# Side-chain changes in a nanobody directed at a JAB domain-containing protein

The starting design is a 120-residue nanobody (VHH) that meets its target, a JAB domain-containing protein, through all three CDRs and part of its framework. All structures and binding effects described here are model predictions, and experiments might show otherwise.

Target sequence: MEDMNNHALRDYPLEACGVILKDFTYEPCKNLSNYPKETFILDPAVFIKYDEQIWGIFHSHPGSDQPIPSQDDKVSAAFQEYKFLVGFNMKFFIYWMDEKVDALKFEPFEERHCIVNN

Starting nanobody: QVQLQESGGGLVQAGGSLRLSCAASGSSISEYYMGWYRQAPGKQRELVAHSNTDDGTTYADSVKGRFTISRDNAKNTVYLQMNSLKPEDTAVYYCNAHKGIRGFPSDAYWGQGTQVTVSS

Predicted complex (target, then binder):
């Protein structure tokens, strides 16, 4: 979490983004969006580099006191098997598509969420 | 839907210049983020230059001031002007086009690459 938070503070007021690998290391990425203060787009090359090693996706909500996923965050997550973290200032939420109930879940991020499903 | 073809690579002496071209077909490049990437043997593919749809450009630190990305919408072509070339710039250069809505690059297309070799 410290690496993600440091990236979010460094890139403020832009949305920071990156990938979390299955060993739970964080890899920061450039935000390639036209509007990086308001949205993010990951670098296409990161998916070639890490491929199946990616556990999850992080992005920041710069300056947010309560960084919950937006509706657009939820829509983009609905067709992906990644875990998604959103955060700022050491407050983090995790969200994901729960296929057992066919619904998107989100809640405060906790260490128990750090599991790799095979 | 979009096909990208790079050209303009070759062998050049250090300090020299090359201009790479990426000709697109199937759709207009004005709808896409366009980028140049490179990959040296045994290394990972890395972003060199990126052009968003709103005239913004981003460059890798190692090429700032030496490389310039540009577009010619009438020819549906993206260029990479490479000046003051160094042996470290030796790589296969790839053109990339992508769209994207929040989070993920969508409709991502890659060219087959063009070799640039810079001799000392």
């Amino acid at each position: 979490m410290e690496d993600m938070n440091n990236h979010a503070l460094r890139d403020y007021p832009l949305e920071a983004c990156g990938v979390i690998l299955k060993d739970f290391t964080y890899e920061p990425c450039k935000n390639l969006s036209n509007y990086p203060k308001e949205t993010f787009i990951l670098d296409p090359a990161v998916f070639i580099k890490y491929d199946e090693q990616i556990w999850g996706i992080f992005h920041s909500h710069p300056g947010s006191d309560q960084p919950i996923p937006s509706q657009d965050d939820k829509v983009s997550a609905a067709f992906q098997e990644y875990k998604f973290l959103v955060g700022f200032n050491m407050k983090f939420f995790i969200y994901w598509m729960d296929e057992k109930v066919d619904a998107l879940k989100f809640e405060p991020f906790e260490e128990r969420h750090c599991i790799v499903n095979n | 839907q979009v096909q990208l073809q790079e050209s303009g690579g070759g062998l050049v002496q250090a300090g020299g210049s090359l201009r790479l071209s990426c000709a697109a077909s199937g759709s207009s490049i004005s709808e896409y983020y366009m980028g140049w990437y490179r990959q040296a043997p045994g290394k990972q593919r890395e972003l060199v230059a990126h052009s968003n749809t709103d005239d913004g450009t981003t460059y890798a630190d190692s090429v700032k001031g030496r490389f310039t990305i540009s577009r010619d919408n009438a020819k549906n072509t993206v260029y990479l002007q490479m000046n003051s070339l160094k042996p470290e710039d030796t790589a296969v250069y790839y053109c990339n086009a992508h769209k994207g809505i929040r989070g993920f690059p969508s409709d991502a297309y890659w060219g087959q690459g063009t070799q640039v070799t810079v001799s000392s």

Residues are numbered sequentially along each chain, not by an antibody scheme. In CDR3, R102 reaches the target's acidic E15 and D73, G103 pairs with the backbone of target F40 and L42, and F104 and P105 lie against a largely hydrophobic surface around target F47. CDR1 and CDR2 face the target loop at L32 to N34, while framework Y37, Q44 and W110 meet the target between D43 and K49.

Each trial alters the parent sequence, meaning the best design up to that point, and is compared with it.

## CDR1 and the hydrophobic face of CDR3

Trial 1 is Y33->N, in CDR1. The tyrosine rests on target S33, N34 and I41 and hydrogen-bonds to the N34 backbone. If this change is applied, binding is predicted to go down. The asparagine only grazes I41, and binder P105 loses that residue too. A short polar side chain is probably a poor cover for the hydrophobic I41.

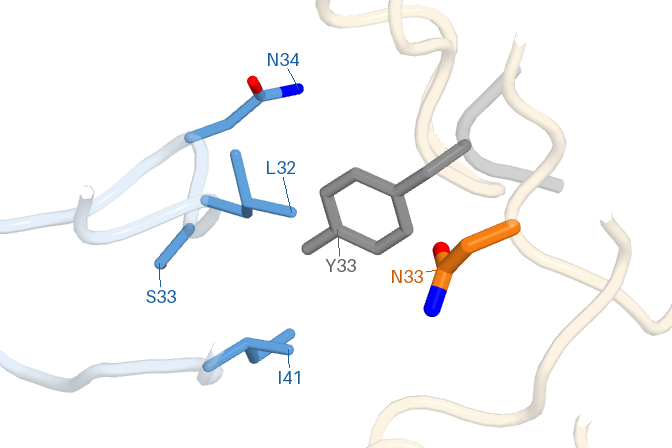
Y33->N beside target L32, S33, N34 and I41, with the old side chain in gray, the new one in orange and target residues in blue. In every panel, a dashed line is a polar contact in that particular model; the text counts only contacts that most of the models share.

Trial 2 is F104->V, replacing a CDR3 ring that contacts target F47, I57, Q80, Y82 and F84. Binding is modelled for this variant, and the result is a gain over the parent sequence. Valine keeps these partners except F84, which suggests that a compact hydrophobic group fits more comfortably. The change is carried forward.

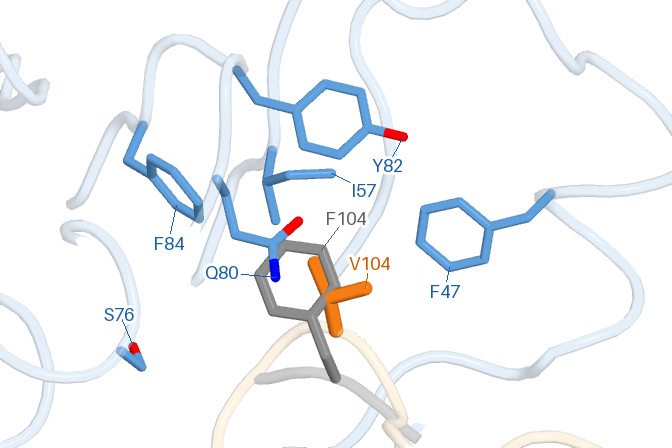
F104->V with target F47, I57, Q80, Y82 and F84.

Trial 3 concerns A108, a CDR3 residue at the fringe of target P44. Introduce A108->V and the prediction is an improvement in binding. Valine also touches P44 only lightly, so the contacts do not explain the gain. It joins V104 in the parent sequence.

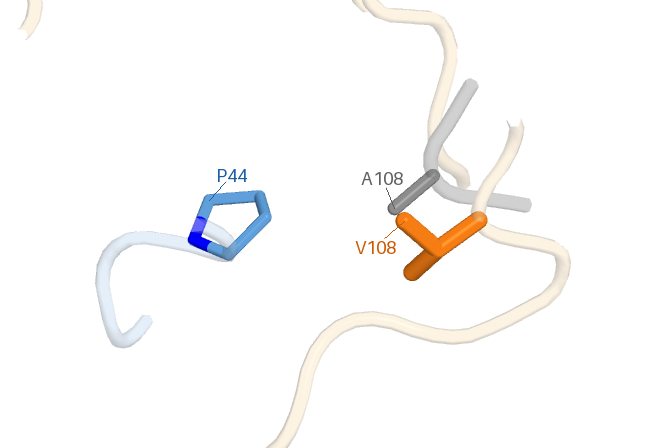
A108->V next to target P44.

## CDR2 and the target loop around N34

Trial 4 is T58->I, at a CDR2 threonine that brushes target N34. With this change, computed binding stays about flat. Isoleucine settles against target L32, and the backbone of binder I101 gains a hydrogen bond to target T39. The hydrophobic pairing is chemically reasonable but seems too peripheral to matter, and T58 stays.

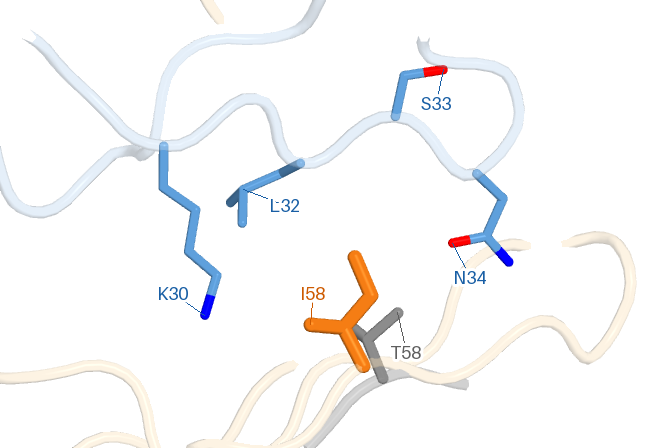
T58->I near target K30, L32, S33 and N34.

Trial 5 is G56->D, at another CDR2 position just within reach of target N34. The modelled result is near parity with the parent sequence. The aspartate finds no stable partner on the target and presumably remains in solvent. It is not retained.

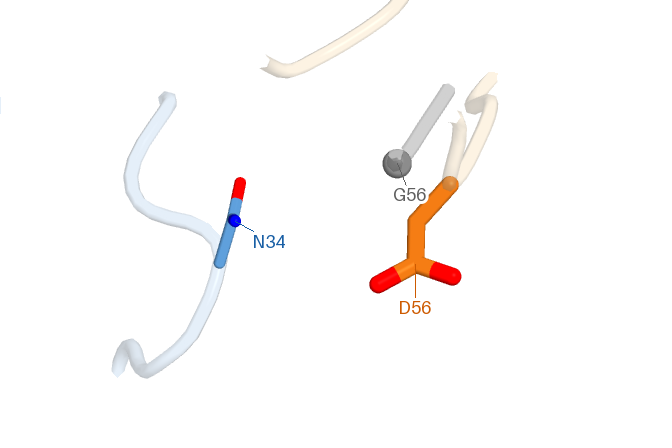
G56->D near target N34.

Trial 6 replaces the same glycine, with its slight contact to target N34, by a longer acid. Introduce G56->E and no real shift in binding is predicted. Residue 56 now hydrogen-bonds to N34, but such exposed bonds may be worth little more than the bonds to water they replace. G56 stays.

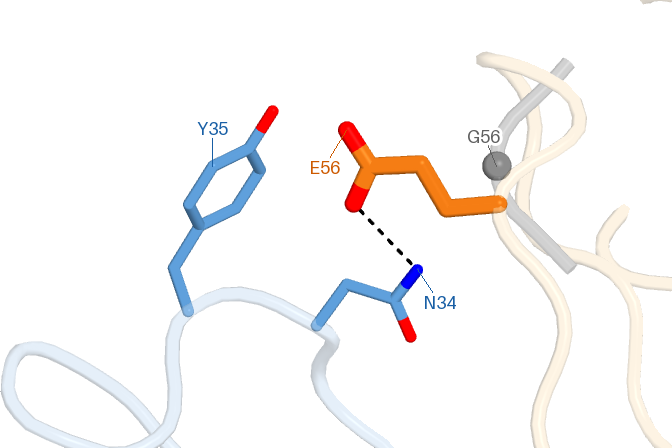
G56->E with target N34 and Y35.

## CDR3 from its base to its tip

Trial 7 is N96->Q, at the base of CDR3, where the asparagine just reaches target P44. If the side chain is lengthened in this way, binding is expected to fall. Glutamine presses more closely on P44, perhaps crowding the site or burying its amide against a nonpolar ring. N96 is kept.

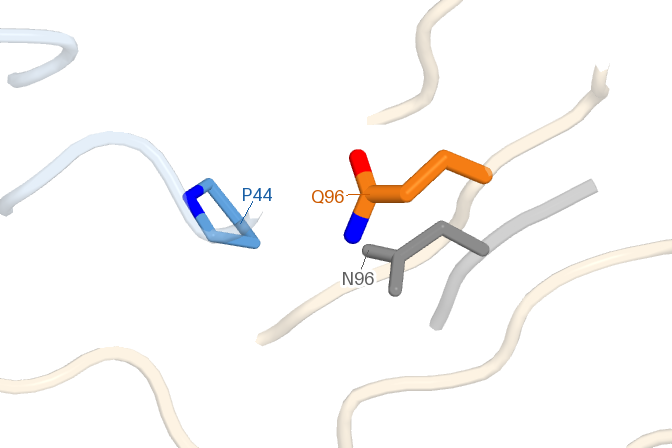
N96->Q beside target P44.

Trial 8 is R102->G. The arginine forms salt bridges with target E15 and D73, hydrogen-bonds to T39, H59 and the E38 backbone, and lies against F40 and D72. For this variant, the prediction is a loss relative to the parent sequence. Glycine offers only a backbone hydrogen bond to target S76. Added contacts from binder Y33 and T53 to target N34 apparently cannot make up for vacating the acidic site, and R102 remains.

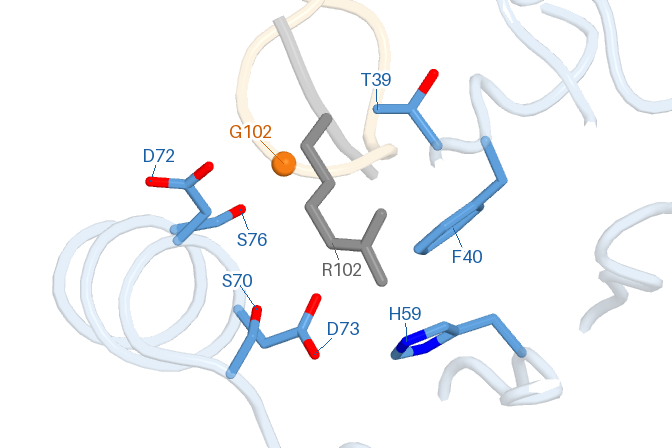
R102->G with target T39, F40, H59, D72, D73 and S76.

Trial 9 concerns P105, whose ring sits against target L42, P44 and F47. Introduce P105->A and predicted binding declines. Alanine only skims target I41, L42 and P44, although binder Y33 regains contacts with target S33 and N34. Proline probably both fills this hydrophobic spot and stiffens CDR3, and it stays.

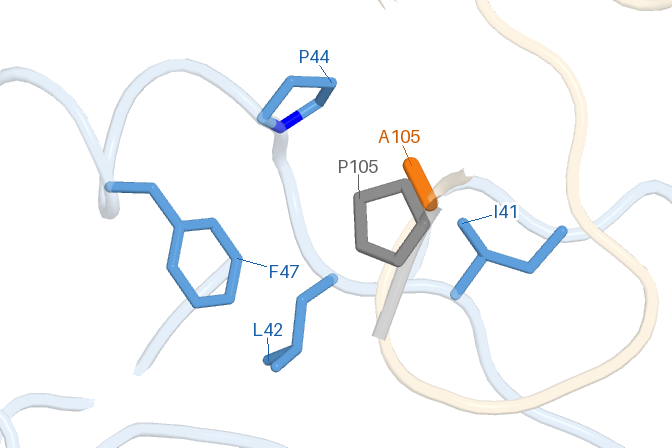
P105->A facing target I41, L42, P44 and F47.

Trial 10 is N96->Y, again replacing the asparagine at the edge of target P44. If this change is applied, computed binding drops sharply. Tyrosine lies against P44, while binder H98 loses that contact and W110 loses target A45. Together with the glutamine variant, this suggests that a larger residue 96 crowds the site. The parent sequence is unchanged.

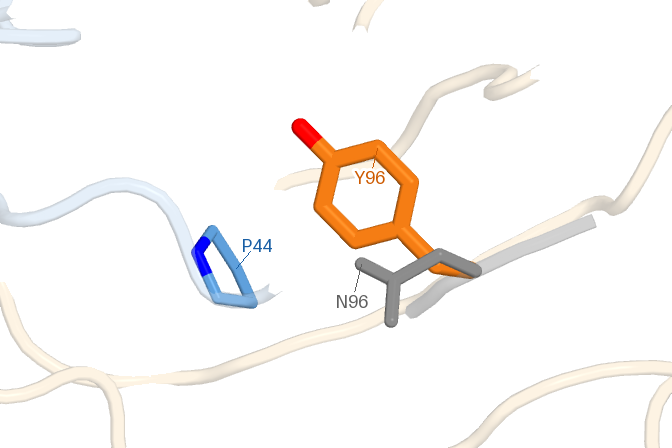
N96->Y beside target P44.

Trial 11 is I101->V, at a CDR3 residue only loosely touching target T39, F40 and I41. Modelled binding is roughly level with the parent sequence. Valine makes the same faint contacts, so the extra carbon of isoleucine probably does little. I101 is left in place.

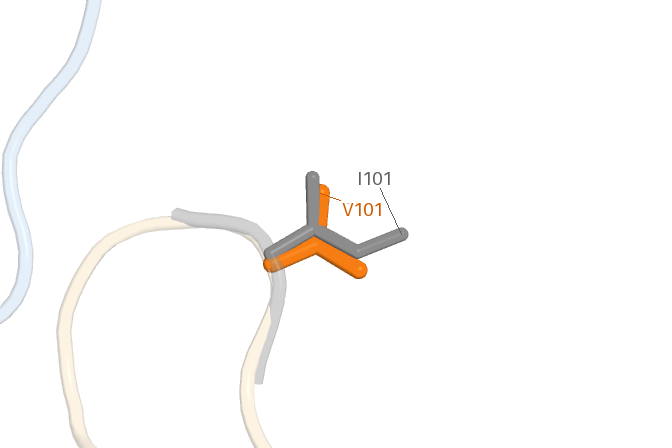
I101->V, with no target residue close enough to be drawn.

Trial 12 concerns G103, whose main chain hydrogen-bonds to that of target F40 and L42. Introduce G103->R and the prediction is a steep decline in binding. The variant cannot be placed on the target with confidence, so no new contacts can be assigned. The close backbone pairing may leave no room for a side chain, and the arginine is dropped.

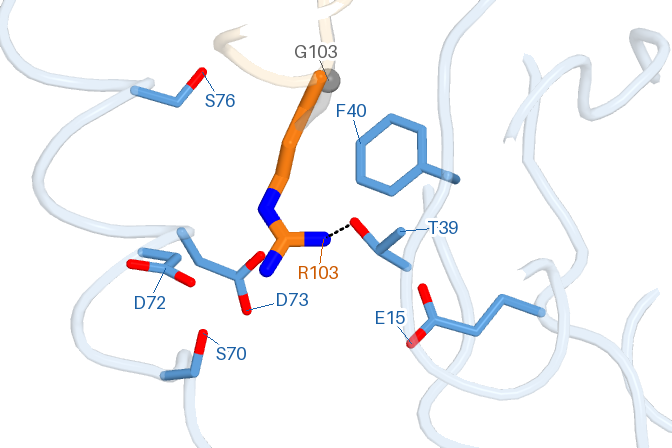
G103->R with target E15, T39, F40, D72, D73 and S76.

Trial 13, G103->E, puts the opposite charge on the glycine paired with target F40 and L42. With this change, binding is expected to go far down, and the modelled placement is again uncertain. Since both charges fare so poorly, the likelier cause is bulk or the loss of a backbone shape that glycine permits. G103 is retained.

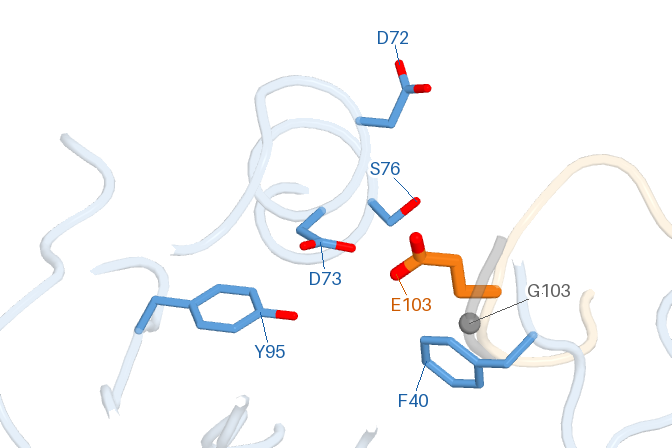
G103->E with target F40, D72, D73 and S76.

Trial 14 is R102->K, exchanging the arginine that bridges target E15 and D73 for another basic residue. The predicted result is a loss against the parent sequence. Lysine keeps the D73 salt bridge, touches target T39 and D72 and bonds to S76 through its backbone, but loses E15, E38, F40 and H59. Positive charge alone seems insufficient, as one amino group cannot reach as many partners as a broad guanidinium. R102 stays.

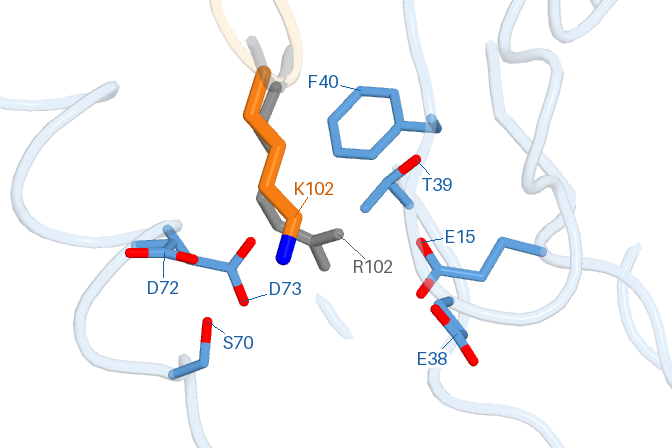
R102->K with target E15, E38, T39, F40, D72 and D73.

## The surface along target L32, I41 and P44

Trial 15 returns to Y33, which in the current parent sequence rests only on target I41. Introduce Y33->L and predicted binding hardly shifts. Leucine touches I41 lightly, while binder D54 gains hydrogen bonds to target N34 and Y35, and I101 to target T39. These may compensate, or a hydrophobic residue may simply serve here better than asparagine did. Y33 is kept.

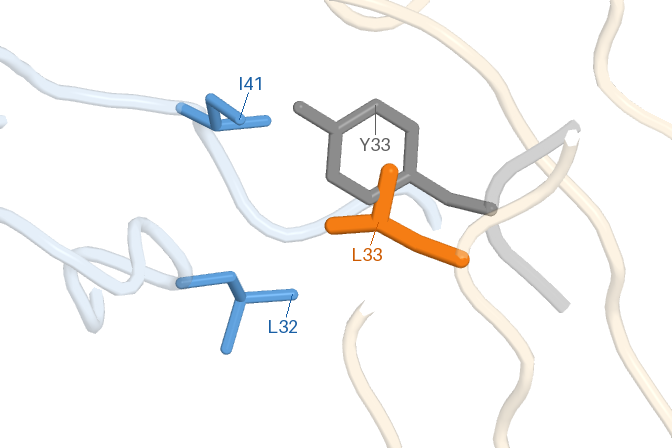
Y33->L near target L32 and I41.

Trial 16 is H98->F, at a CDR3 histidine lying against target P44. If this change is applied, binding is predicted to go up. Phenylalanine spans target L32, I41 and P44, and binder Y33 recovers its contacts with target S33 and N34. A larger, nonpolar ring plausibly suits this hydrophobic patch better than an imidazole. F98 enters the parent sequence.

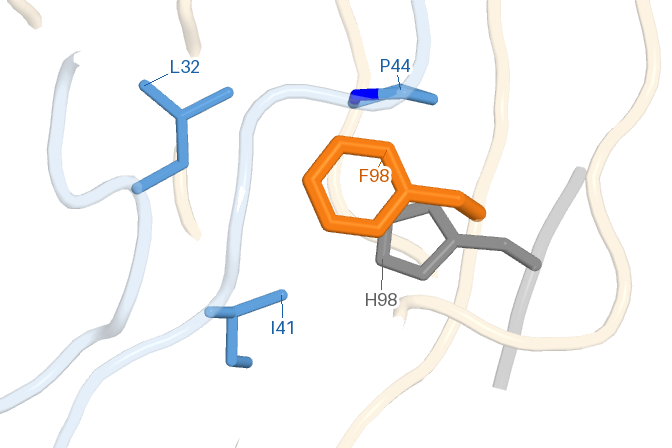
H98->F with target L32, I41 and P44.

Trial 17 is P105->G, removing a ring that now contacts target I41, L42, P44 and F47. The computed result is a large loss relative to the parent sequence. Glycine holds no lasting contact, and binder Y33 lets go of target S33 and N34. An empty hydrophobic spot and a looser loop probably both contribute, and the change is discarded.

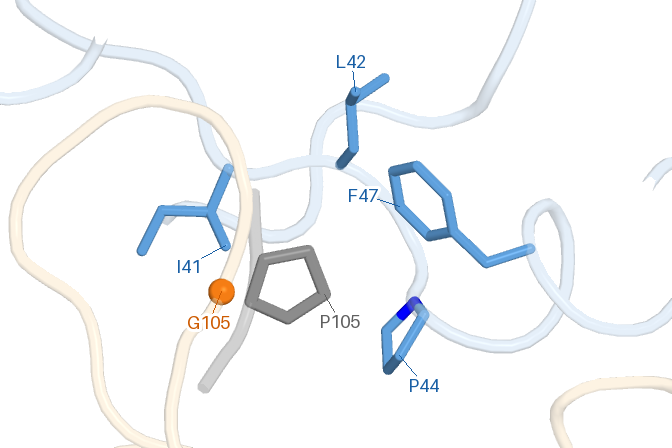
P105->G facing target I41, L42, P44 and F47.

Trial 18 places a bulkier hydrophobic residue at the proline seated on target I41, L42, P44 and F47. Introduce P105->I and modelled binding declines greatly. Isoleucine keeps only P44 and F47, binder F98 loses target L32, and Y33 loses target S33 and its bond to N34. With alanine and glycine also disfavored, proline's shape and backbone constraint appear to matter more than hydrophobicity alone. P105 remains.

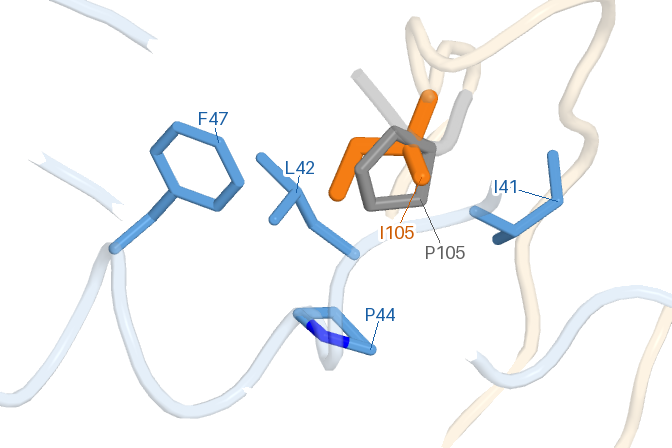
P105->I facing target I41, L42, P44 and F47.

## What the target favors

The best design overall carries H98->F/F104->V/A108->V. It is predicted to bind far better than the starting nanobody, with a confidently modelled interface.

Final nanobody: QVQLQESGGGLVQAGGSLRLSCAASGSSISEYYMGWYRQAPGKQRELVAHSNTDDGTTYADSVKGRFTISRDNAKNTVYLQMNSLKPEDTAVYYCNAFKGIRGVPSDVYWGQGTQVTVSS

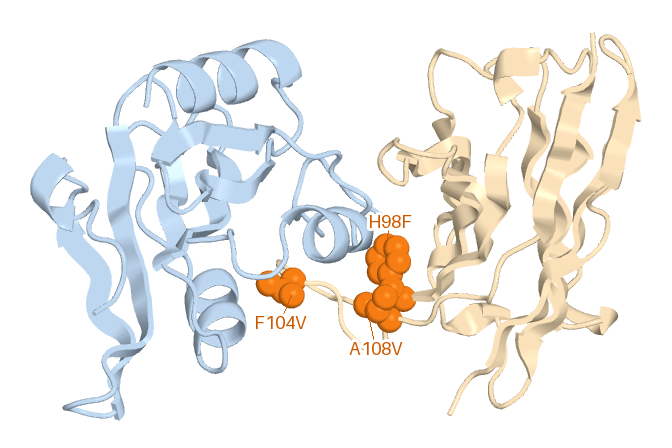
The whole final complex, with the target in pale blue, the binder in pale orange and the side chains that differ from the start as orange spheres.

The predictions favor an interface centered on CDR3, with arginine at 102 for target E15 and D73, glycine at 103 for backbone pairing with target F40 and L42, and proline at 105 against target I41, L42, P44 and F47. Around this core they favor nonpolar side chains of suitable size: phenylalanine at 98 across target L32, I41 and P44, valine rather than phenylalanine at 104 by target F47, Q80 and Y82, and valine at 108 beside target P44.

Binder position 33 accepts tyrosine or leucine, and the changes tried at 56, 58 and 101 make little predicted difference. Framework Y37, Q44 and W110 also contact the target, but their importance is untested. The predictions argue against asparagine at 33, enlarging N96, trading R102 for lysine or glycine, and above all placing a large charged side chain at 103 or replacing P105.